Binder design against a bacterial sulfotransferase family protein

The target is a sulfotransferase family protein from bacteria.

Target sequence: MRVFVLNTGRCGSVTLARACEELTNYTVGHESRARRVGDDRLDYPDQHIEIDNRLSWFLGELDERYGAEPLYVHLRRDPLQVARSFARRWENGNPAGVINAFAGALVIRPQPWPGEQRLEVCRFYVRTVTANIEAFLADKPHQMTVWLDEAEEWFPQLWERIGGEGDADAALKRFEVQHNAS

Starting minibinder sequence: MKLKDLSPEELQKKSQELLEEMEGYVSEKLKGQIGSLGSIDIDIPAEREIFKEILREALEKNGSPEFKEDVQEFTAMQYGIDPEDFDLDEYLK

A model of the two together, with the target as the first chain:
């Protein structure tokens, strides 16, 4: 089975990827084909979990290639927290590539964005991508919508649903903070 | 020149160059988990610990004082902290 984890970015995708590494019967990728162009970009193996927020920009081709067969996981976090995370990165000189593309090319402006408008642009991005994911999922029989802060509830259900093998307890612990692991 | 003194365009370029350098030092296993370093969200506590792990690996591979200073300035900026008030060694304990 293929599993595609769709999200806006800034939703805990790295945490989920590390948790899924405890699986012994799946390969796991995080943005694993993000640098590829053409047919190869969406050519994912069977028994694979892909976590890639950029897939939200390829939903038409994802549908055409895989249709209803995969499990689609919509990984969510509070949308204002997501937008604030994107905006803070931008303000701190480390803007996300998807925000650069959206704010610089998809929303056409003759001048740089004023600093006070960055959060508004990021909120628009989060809303836009979320709406596109929801529209894509509307006809998918195999889907889960899950919230990052509720992983204790949904991650065991995900593990069971994909027939996961491995140390599920170790995987779930990846969502916890480990302050003394220095 | 300090990162805080750079124009927005220069700061973005320098930040990206530093991230790419750090990605070059990270083990292939960890790199496969994170994709790009920009994917890490330090506002998420579990991902903050992953970010610390990456910084430790990069500083182990490049021990130059100049690189360490760049990492300190960059990290402080990601938290909105003045680099002069940020203790990278304490952060990584």

All structures and binding outcomes here are computed predictions, and none has been measured in an experiment.

The first candidate is Ser39Asn, in a binder loop where the serine hydrogen bonds to target Glu31. The modelled interface improves, and this becomes the working design. Asparagine keeps the bond and also rests against target His30, so its extra reach probably lets it engage both neighbours.

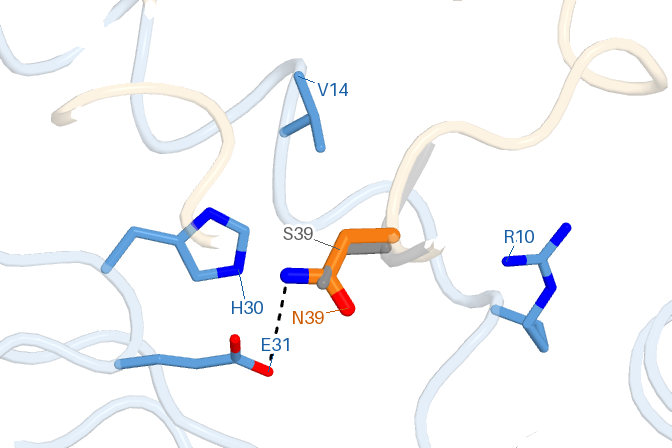
Ser39Asn, with the old side chain in gray, the new one in orange, and target Arg10, Val14, His30 and Glu31 in blue. Dashes in these pictures mark polar contacts in a single prediction; the text goes by what most predictions agree on, which may be fewer bonds.

Further along that loop, Asp43Pro replaces an aspartate that forms a salt bridge with target Arg88. The modelled interface deteriorates, so Asp43 stays. Proline hardly reaches the arginine. The cost could come from the lost contact or from the ring's constraint on the loop backbone.

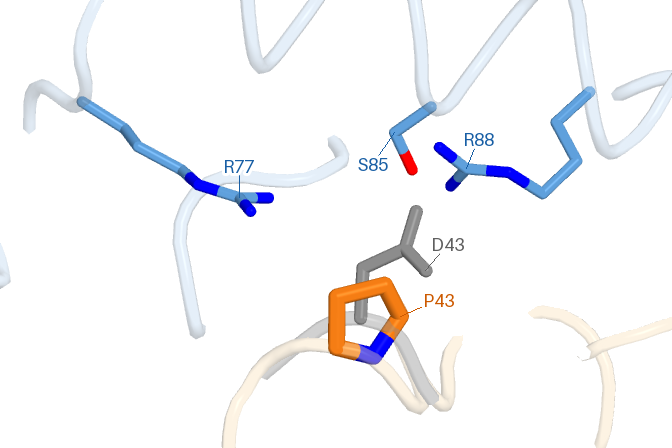
Asp43Pro beside target Arg77, Ser85 and Arg88.

Asp43Gln exchanges the same partner of target Arg88 for a neutral amide. The modelled interface is essentially unchanged, and the replacement is not kept. Glutamine lies against Arg88 without a salt bridge, which suggests that the charge is dispensable and that proline's trouble is its shape or rigidity.

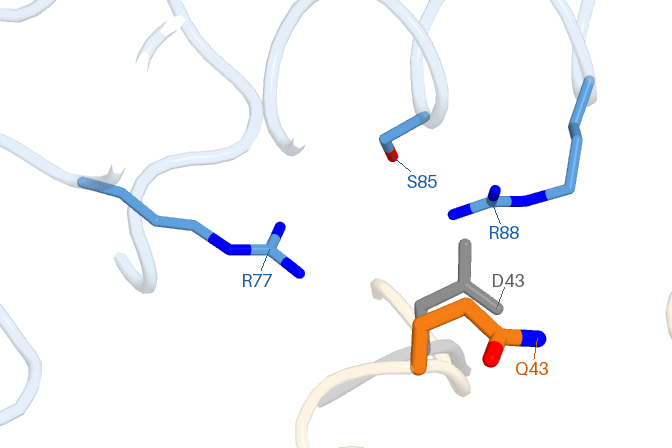
Asp43Gln with target Arg77, Ser85 and Arg88.

In the binder's third helix, Ala46Trp enlarges a residue that only grazes target Thr15, Arg174 and Glu176. Here the modelled interface deteriorates, and alanine remains. Tryptophan hydrogen bonds to Thr15 and contacts target Leu148, Phe175 and Val177. These gains do not explain the result, and they show that added contact need not help.

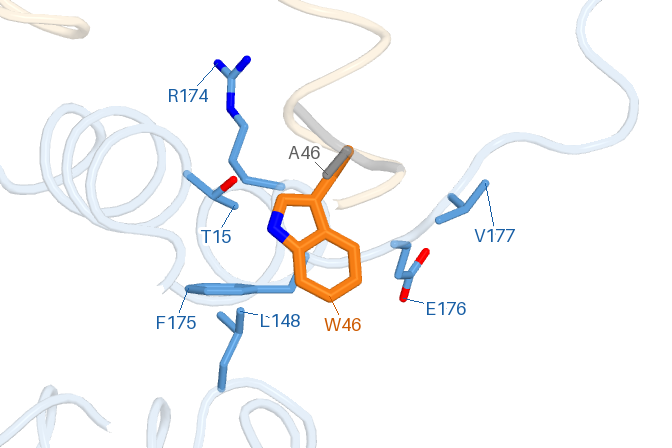
Ala46Trp among target Thr15, Leu148, Arg174, Phe175, Glu176 and Val177.

Asp41Gly + Ile44Met changes two binder loop residues. Asp41 forms salt bridges with target Arg10 and Arg77 and a hydrogen bond with Ser85, while Ile44 sits against target Arg77 and Leu148. The modelled interface deteriorates sharply, and both replacements are dropped. Methionine keeps the isoleucine's partners and adds target Gly12, but glycine gives up the polar network, and binder Ile40 loses its backbone bond to Arg10. Although binder Asp43 picks up Arg77 and Ser85, losing Asp41 seems the likelier cause. The pair cannot establish that.

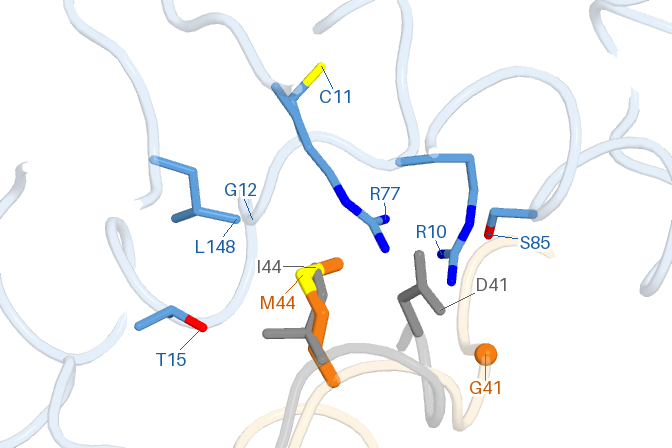
Asp41Gly + Ile44Met with target Arg10, Cys11, Gly12, Thr15, Arg77, Ser85 and Leu148.

Gly35His + Glu53Trp replaces a loop glycine that skims target His30 and Glu31, and a third-helix glutamate paired with target Arg18. A large deterioration of the modelled interface follows, and neither is kept. Histidine contacts Glu31, but the Arg18 salt bridge disappears, and binder Ile34 and Asn39 lose their respective backbone bond and contact with His30. Either a distorted loop or the missing charge could be responsible.

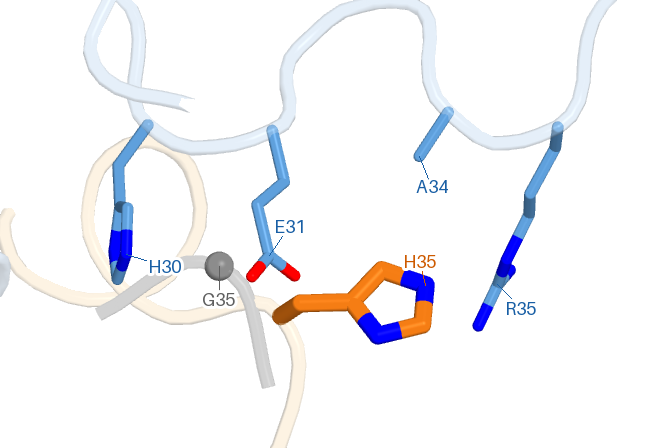
Gly35His near target His30, Glu31, Ala34 and Arg35.

Next comes Gly38Trp + Pro45Gly. The loop glycine hydrogen bonds through its backbone to target Arg10 and Arg89, and the proline, in the third helix, leans on target Val177. The modelled interface deteriorates, leaving the working design as it is. Tryptophan preserves the backbone bonds and lies against target Arg89 and Asn94, whereas Gly45 has no lasting contact. Losing proline's packing and stiffness may matter, though the added bulk could contribute too.

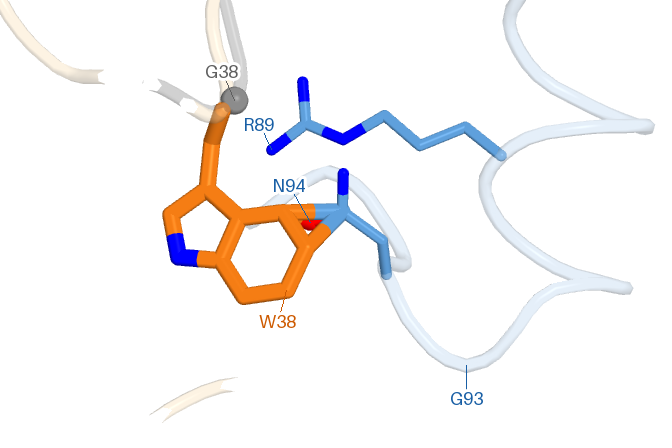
Gly38Trp beside target Arg89, Gly93 and Asn94.

Ile44Glu puts a charge at the loop position that contacts target Arg77 and Leu148. The modelled interface deteriorates greatly, so isoleucine stays. Glutamate forms a salt bridge with Arg77 but abandons Leu148, and binder Asp41 and Glu47 lose hydrogen bonds to target Ser85 and Val14, respectively. The site apparently favors a nonpolar group, even beside an arginine, whose long side chain also offers a packing surface.

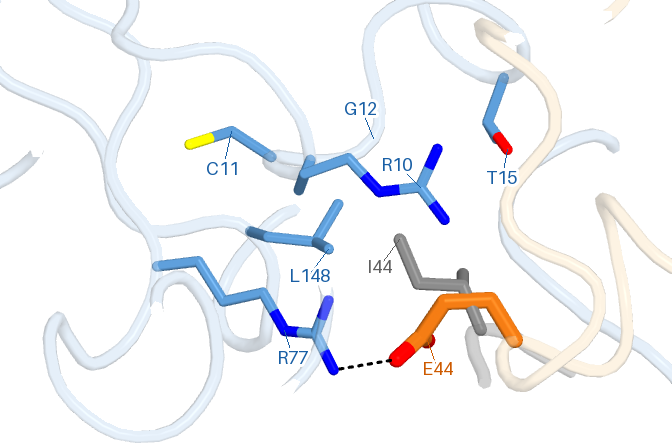
Ile44Glu with target Arg10, Cys11, Gly12, Thr15, Arg77 and Leu148.

In the first helix, Ser15His replaces a serine that, in the working design, only brushes target Asn92 and Gly93. The modelled interface holds about level, and serine is retained. Histidine touches Gly93 and hydrogen bonds to its backbone, but this seems to add little.

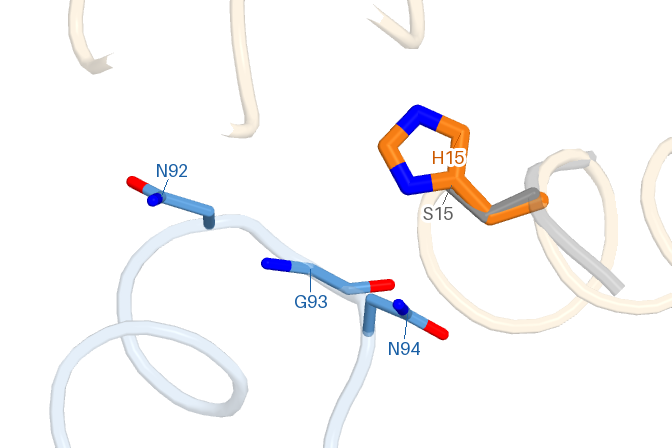
Ser15His next to target Asn92, Gly93 and Asn94.

Asn39Glu returns to the loop residue that contacts target His30 and hydrogen bonds to Glu31. With this candidate the modelled interface deteriorates, and Asn39 stays. Glutamate gains salt bridges to target Arg54 and Arg89, but trades the hydrogen bond for a negative charge close to Glu31. That exchange probably outweighs the new pairings.

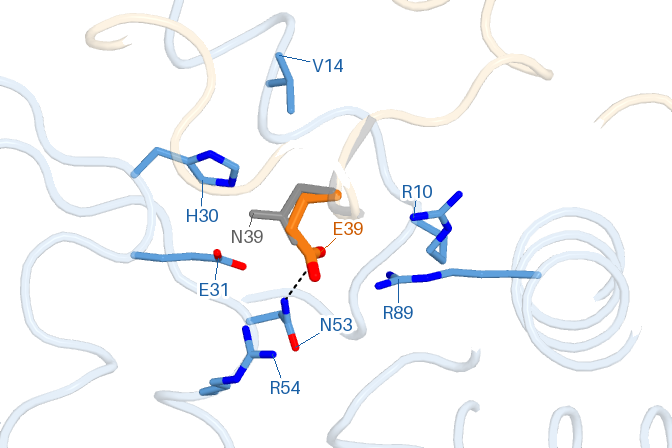
Asn39Glu among target Arg10, Val14, His30, Glu31, Asn53, Arg54 and Arg89.

Glu47Asn alters a third-helix residue that lies against target Gly12 and Val14 and hydrogen bonds to the backbone of Val14 and Thr15, as well as the Thr15 side chain. The modelled interface deteriorates, and the candidate is set aside. Asparagine retains only a bond to Thr15. A longer, negatively charged side chain is probably better placed to accept bonds from the backbone at the start of this target helix.

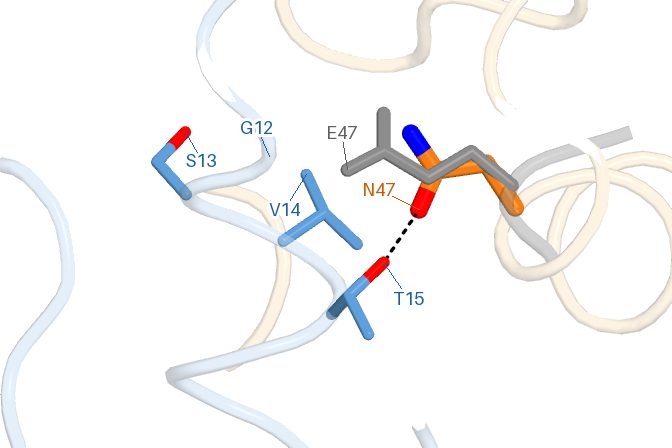
Glu47Asn with target Gly12, Ser13, Val14 and Thr15.

In the second helix, Gln33Glu changes a residue that contacts target Arg18 and Glu21, hydrogen bonding to Arg18 and, through its backbone, to target His30. There is little change in the modelled interface, so glutamine remains. Glutamate forms a salt bridge with Arg18 but sits near the like charge of Glu21, and binder Glu53 loses its own bridge to Arg18. The gain and losses plausibly cancel.

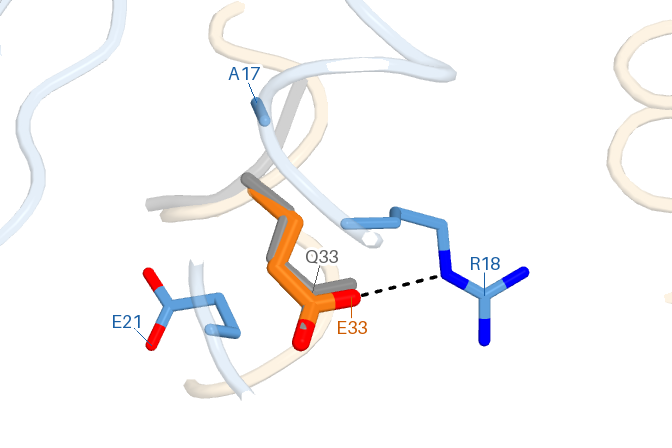
Gln33Glu beside target Ala17, Arg18 and Glu21.

Ile40Gln + Glu49Ser replaces a loop isoleucine that contacts target Val14 and makes a backbone bond to target Arg10, along with a third-helix glutamate lacking a consistent partner. The modelled interface deteriorates severely, and the pair is discarded. Gln40 scarcely meets Arg10 or Val14, and Ser49 only grazes target Gln178. Losing the isoleucine's nonpolar support is the likelier explanation, though neither replacement is tested alone.

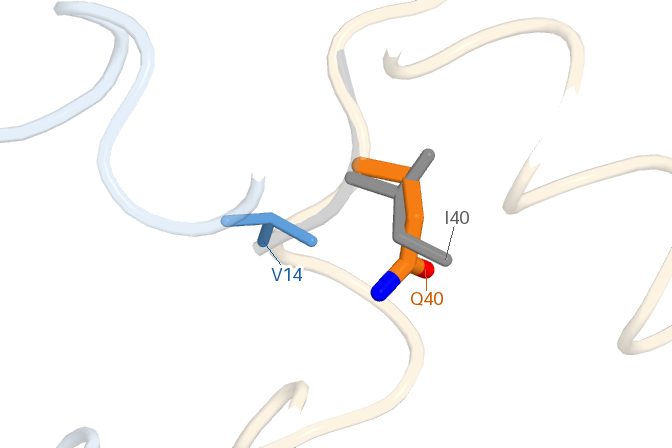
Ile40Gln next to target Val14.

Ile50Val trims a third-helix side chain resting on target Val14 and Arg18. The modelled interface improves, and Val50 joins Asn39 in the working design. Valine has the same partners, so the local contacts do not explain the gain. Elsewhere, binder Leu19 now meets target Asn94, and binder Leu11 and Met77 settle against target Asn92, with Met77 giving up its backbone bond there. The smaller residue may let the binder seat slightly differently.

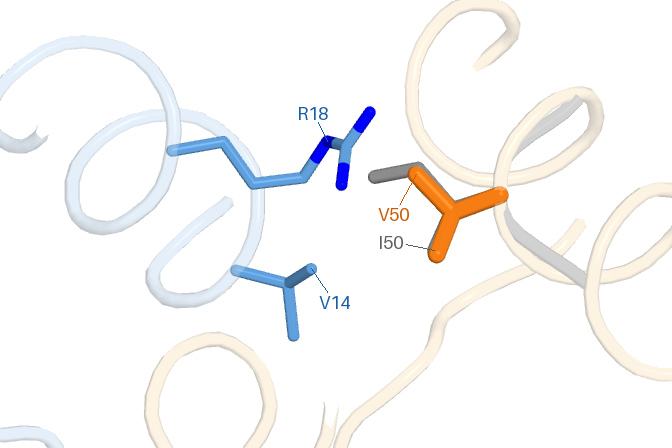
Ile50Val with target Val14 and Arg18.

Ile34Leu + Pro45Lys changes a second-helix isoleucine, which contacts target Val14 and makes a backbone bond to target His30, and the proline beside target Val177. The modelled interface deteriorates drastically, and neither replacement goes forward. The binder can no longer be placed reliably on the target, so there are no new contacts to interpret and no basis for blaming one change.

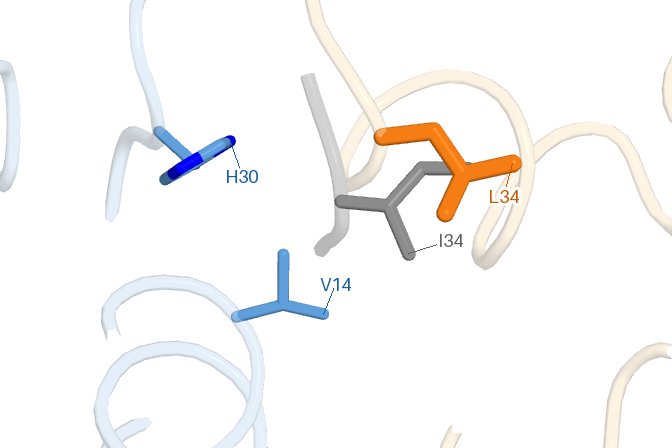
Ile34Leu with target Val14 and His30.

Asn39Thr puts a short, branched residue in place of the loop amide that engages target His30 and Glu31. The modelled interface deteriorates, so asparagine is kept. Threonine still contacts His30 and adds a backbone bond to target Arg10, but the bond to Glu31 is gone. Of the residues tried here, only asparagine combines that bond with the His30 contact, which may explain its advantage.

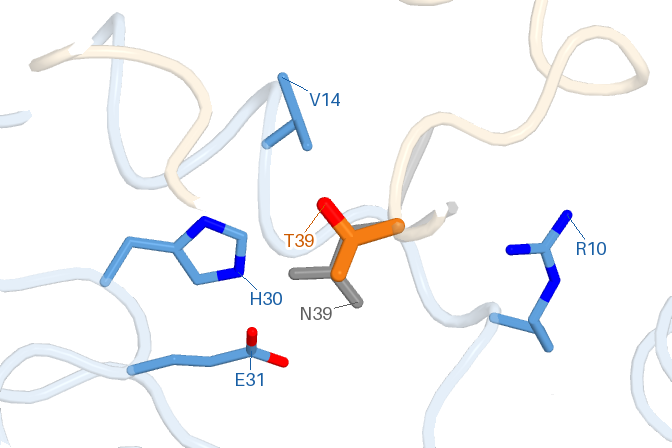
Asn39Thr near target Arg10, Val14, His30 and Glu31.

Leu19Lys + Gly32Arg replaces a first-helix leucine touching target Asn94 and a second-helix glycine that just brushes target His30. The modelled interface improves, and both enter the working design. Lysine keeps the Asn94 contact and adds a hydrogen bond to it, despite the nearby positive charge of target Arg89. Arginine forms a salt bridge with target Glu21, and binder Phe74 also comes against Asn94. Either new polar interaction could account for the gain, so the credit stays with the pair.

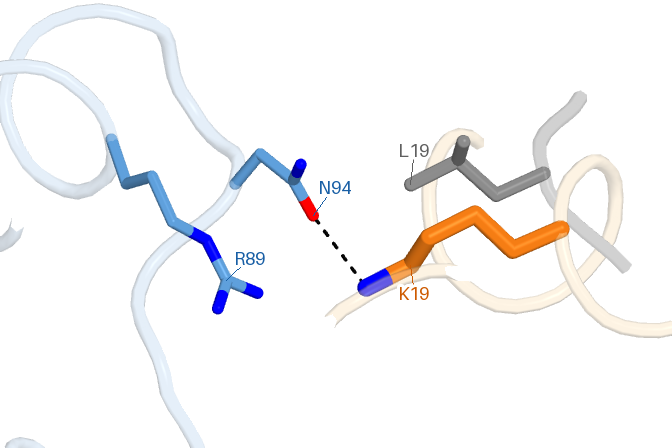
Leu19Lys beside target Arg89 and Asn94.

Asp43Glu lengthens the loop acid paired with target Arg88. The modelled interface stays much the same, and aspartate is retained. Glutamate makes the same salt bridge, consistent with a position that tolerates several polar side chains.

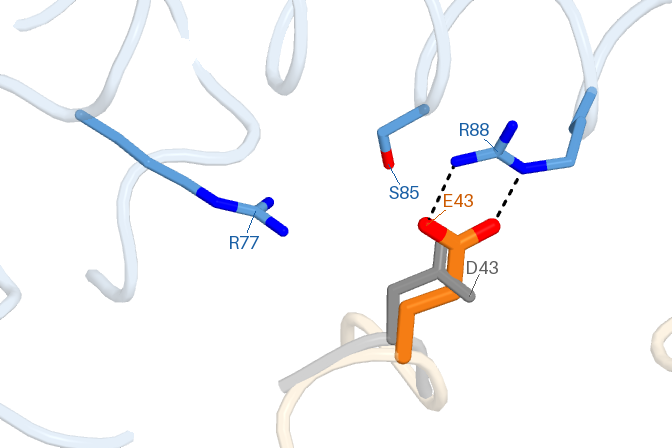
Asp43Glu with target Arg77, Ser85 and Arg88.

The best design carries Leu19Lys + Gly32Arg + Ser39Asn + Ile50Val. Its modelled interface is greatly improved over the start and is predicted with confidence.

Final sequence: MKLKDLSPEELQKKSQELKEEMEGYVSEKLKRQIGSLGNIDIDIPAEREVFKEILREALEKNGSPEFKEDVQEFTAMQYGIDPEDFDLDEYLK

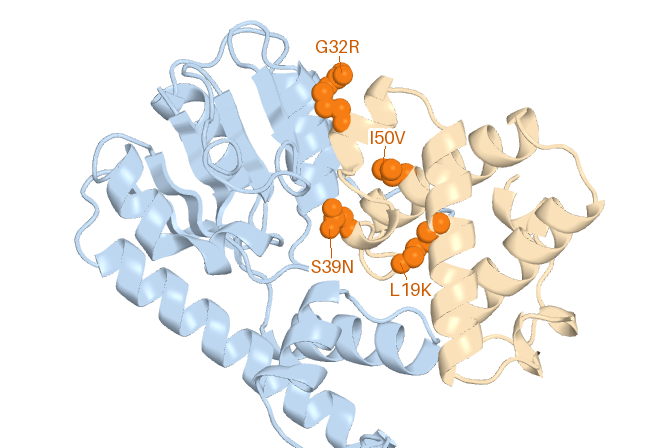
The final complex, with the target in pale blue, the binder in pale orange and side chains that differ from the start as orange spheres.

For this target, the predictions favor a binder whose central loop combines well-placed polar groups with nonpolar support. That means Asn39 against target His30 and Glu31, Ile44 against target Arg77 and Leu148, and, judging from paired replacements, Ile40 near target Val14 and Asp41 between target Arg10 and Arg77. Binder position 43 is more permissive, accepting aspartate, glutamate or glutamine beside target Arg88.

In the binder's helices, the predictions favor the long acid Glu47 at the backbone of target Val14 and Thr15, a small residue at 46, and valine over isoleucine at 50. Lys19 and Arg32 are favored together, reaching target Asn94 and Glu21. Binder Ile34, Gly35, Gly38, Pro45 and Glu53 are prudent to keep, although each is changed only as part of a pair.

The changes to avoid, by these predictions, are proline at 43, tryptophan at 46, a short amide at 47, threonine at 39, and glutamate at 39 or 44, where a new salt bridge comes at the expense of a hydrogen bond or a nonpolar contact.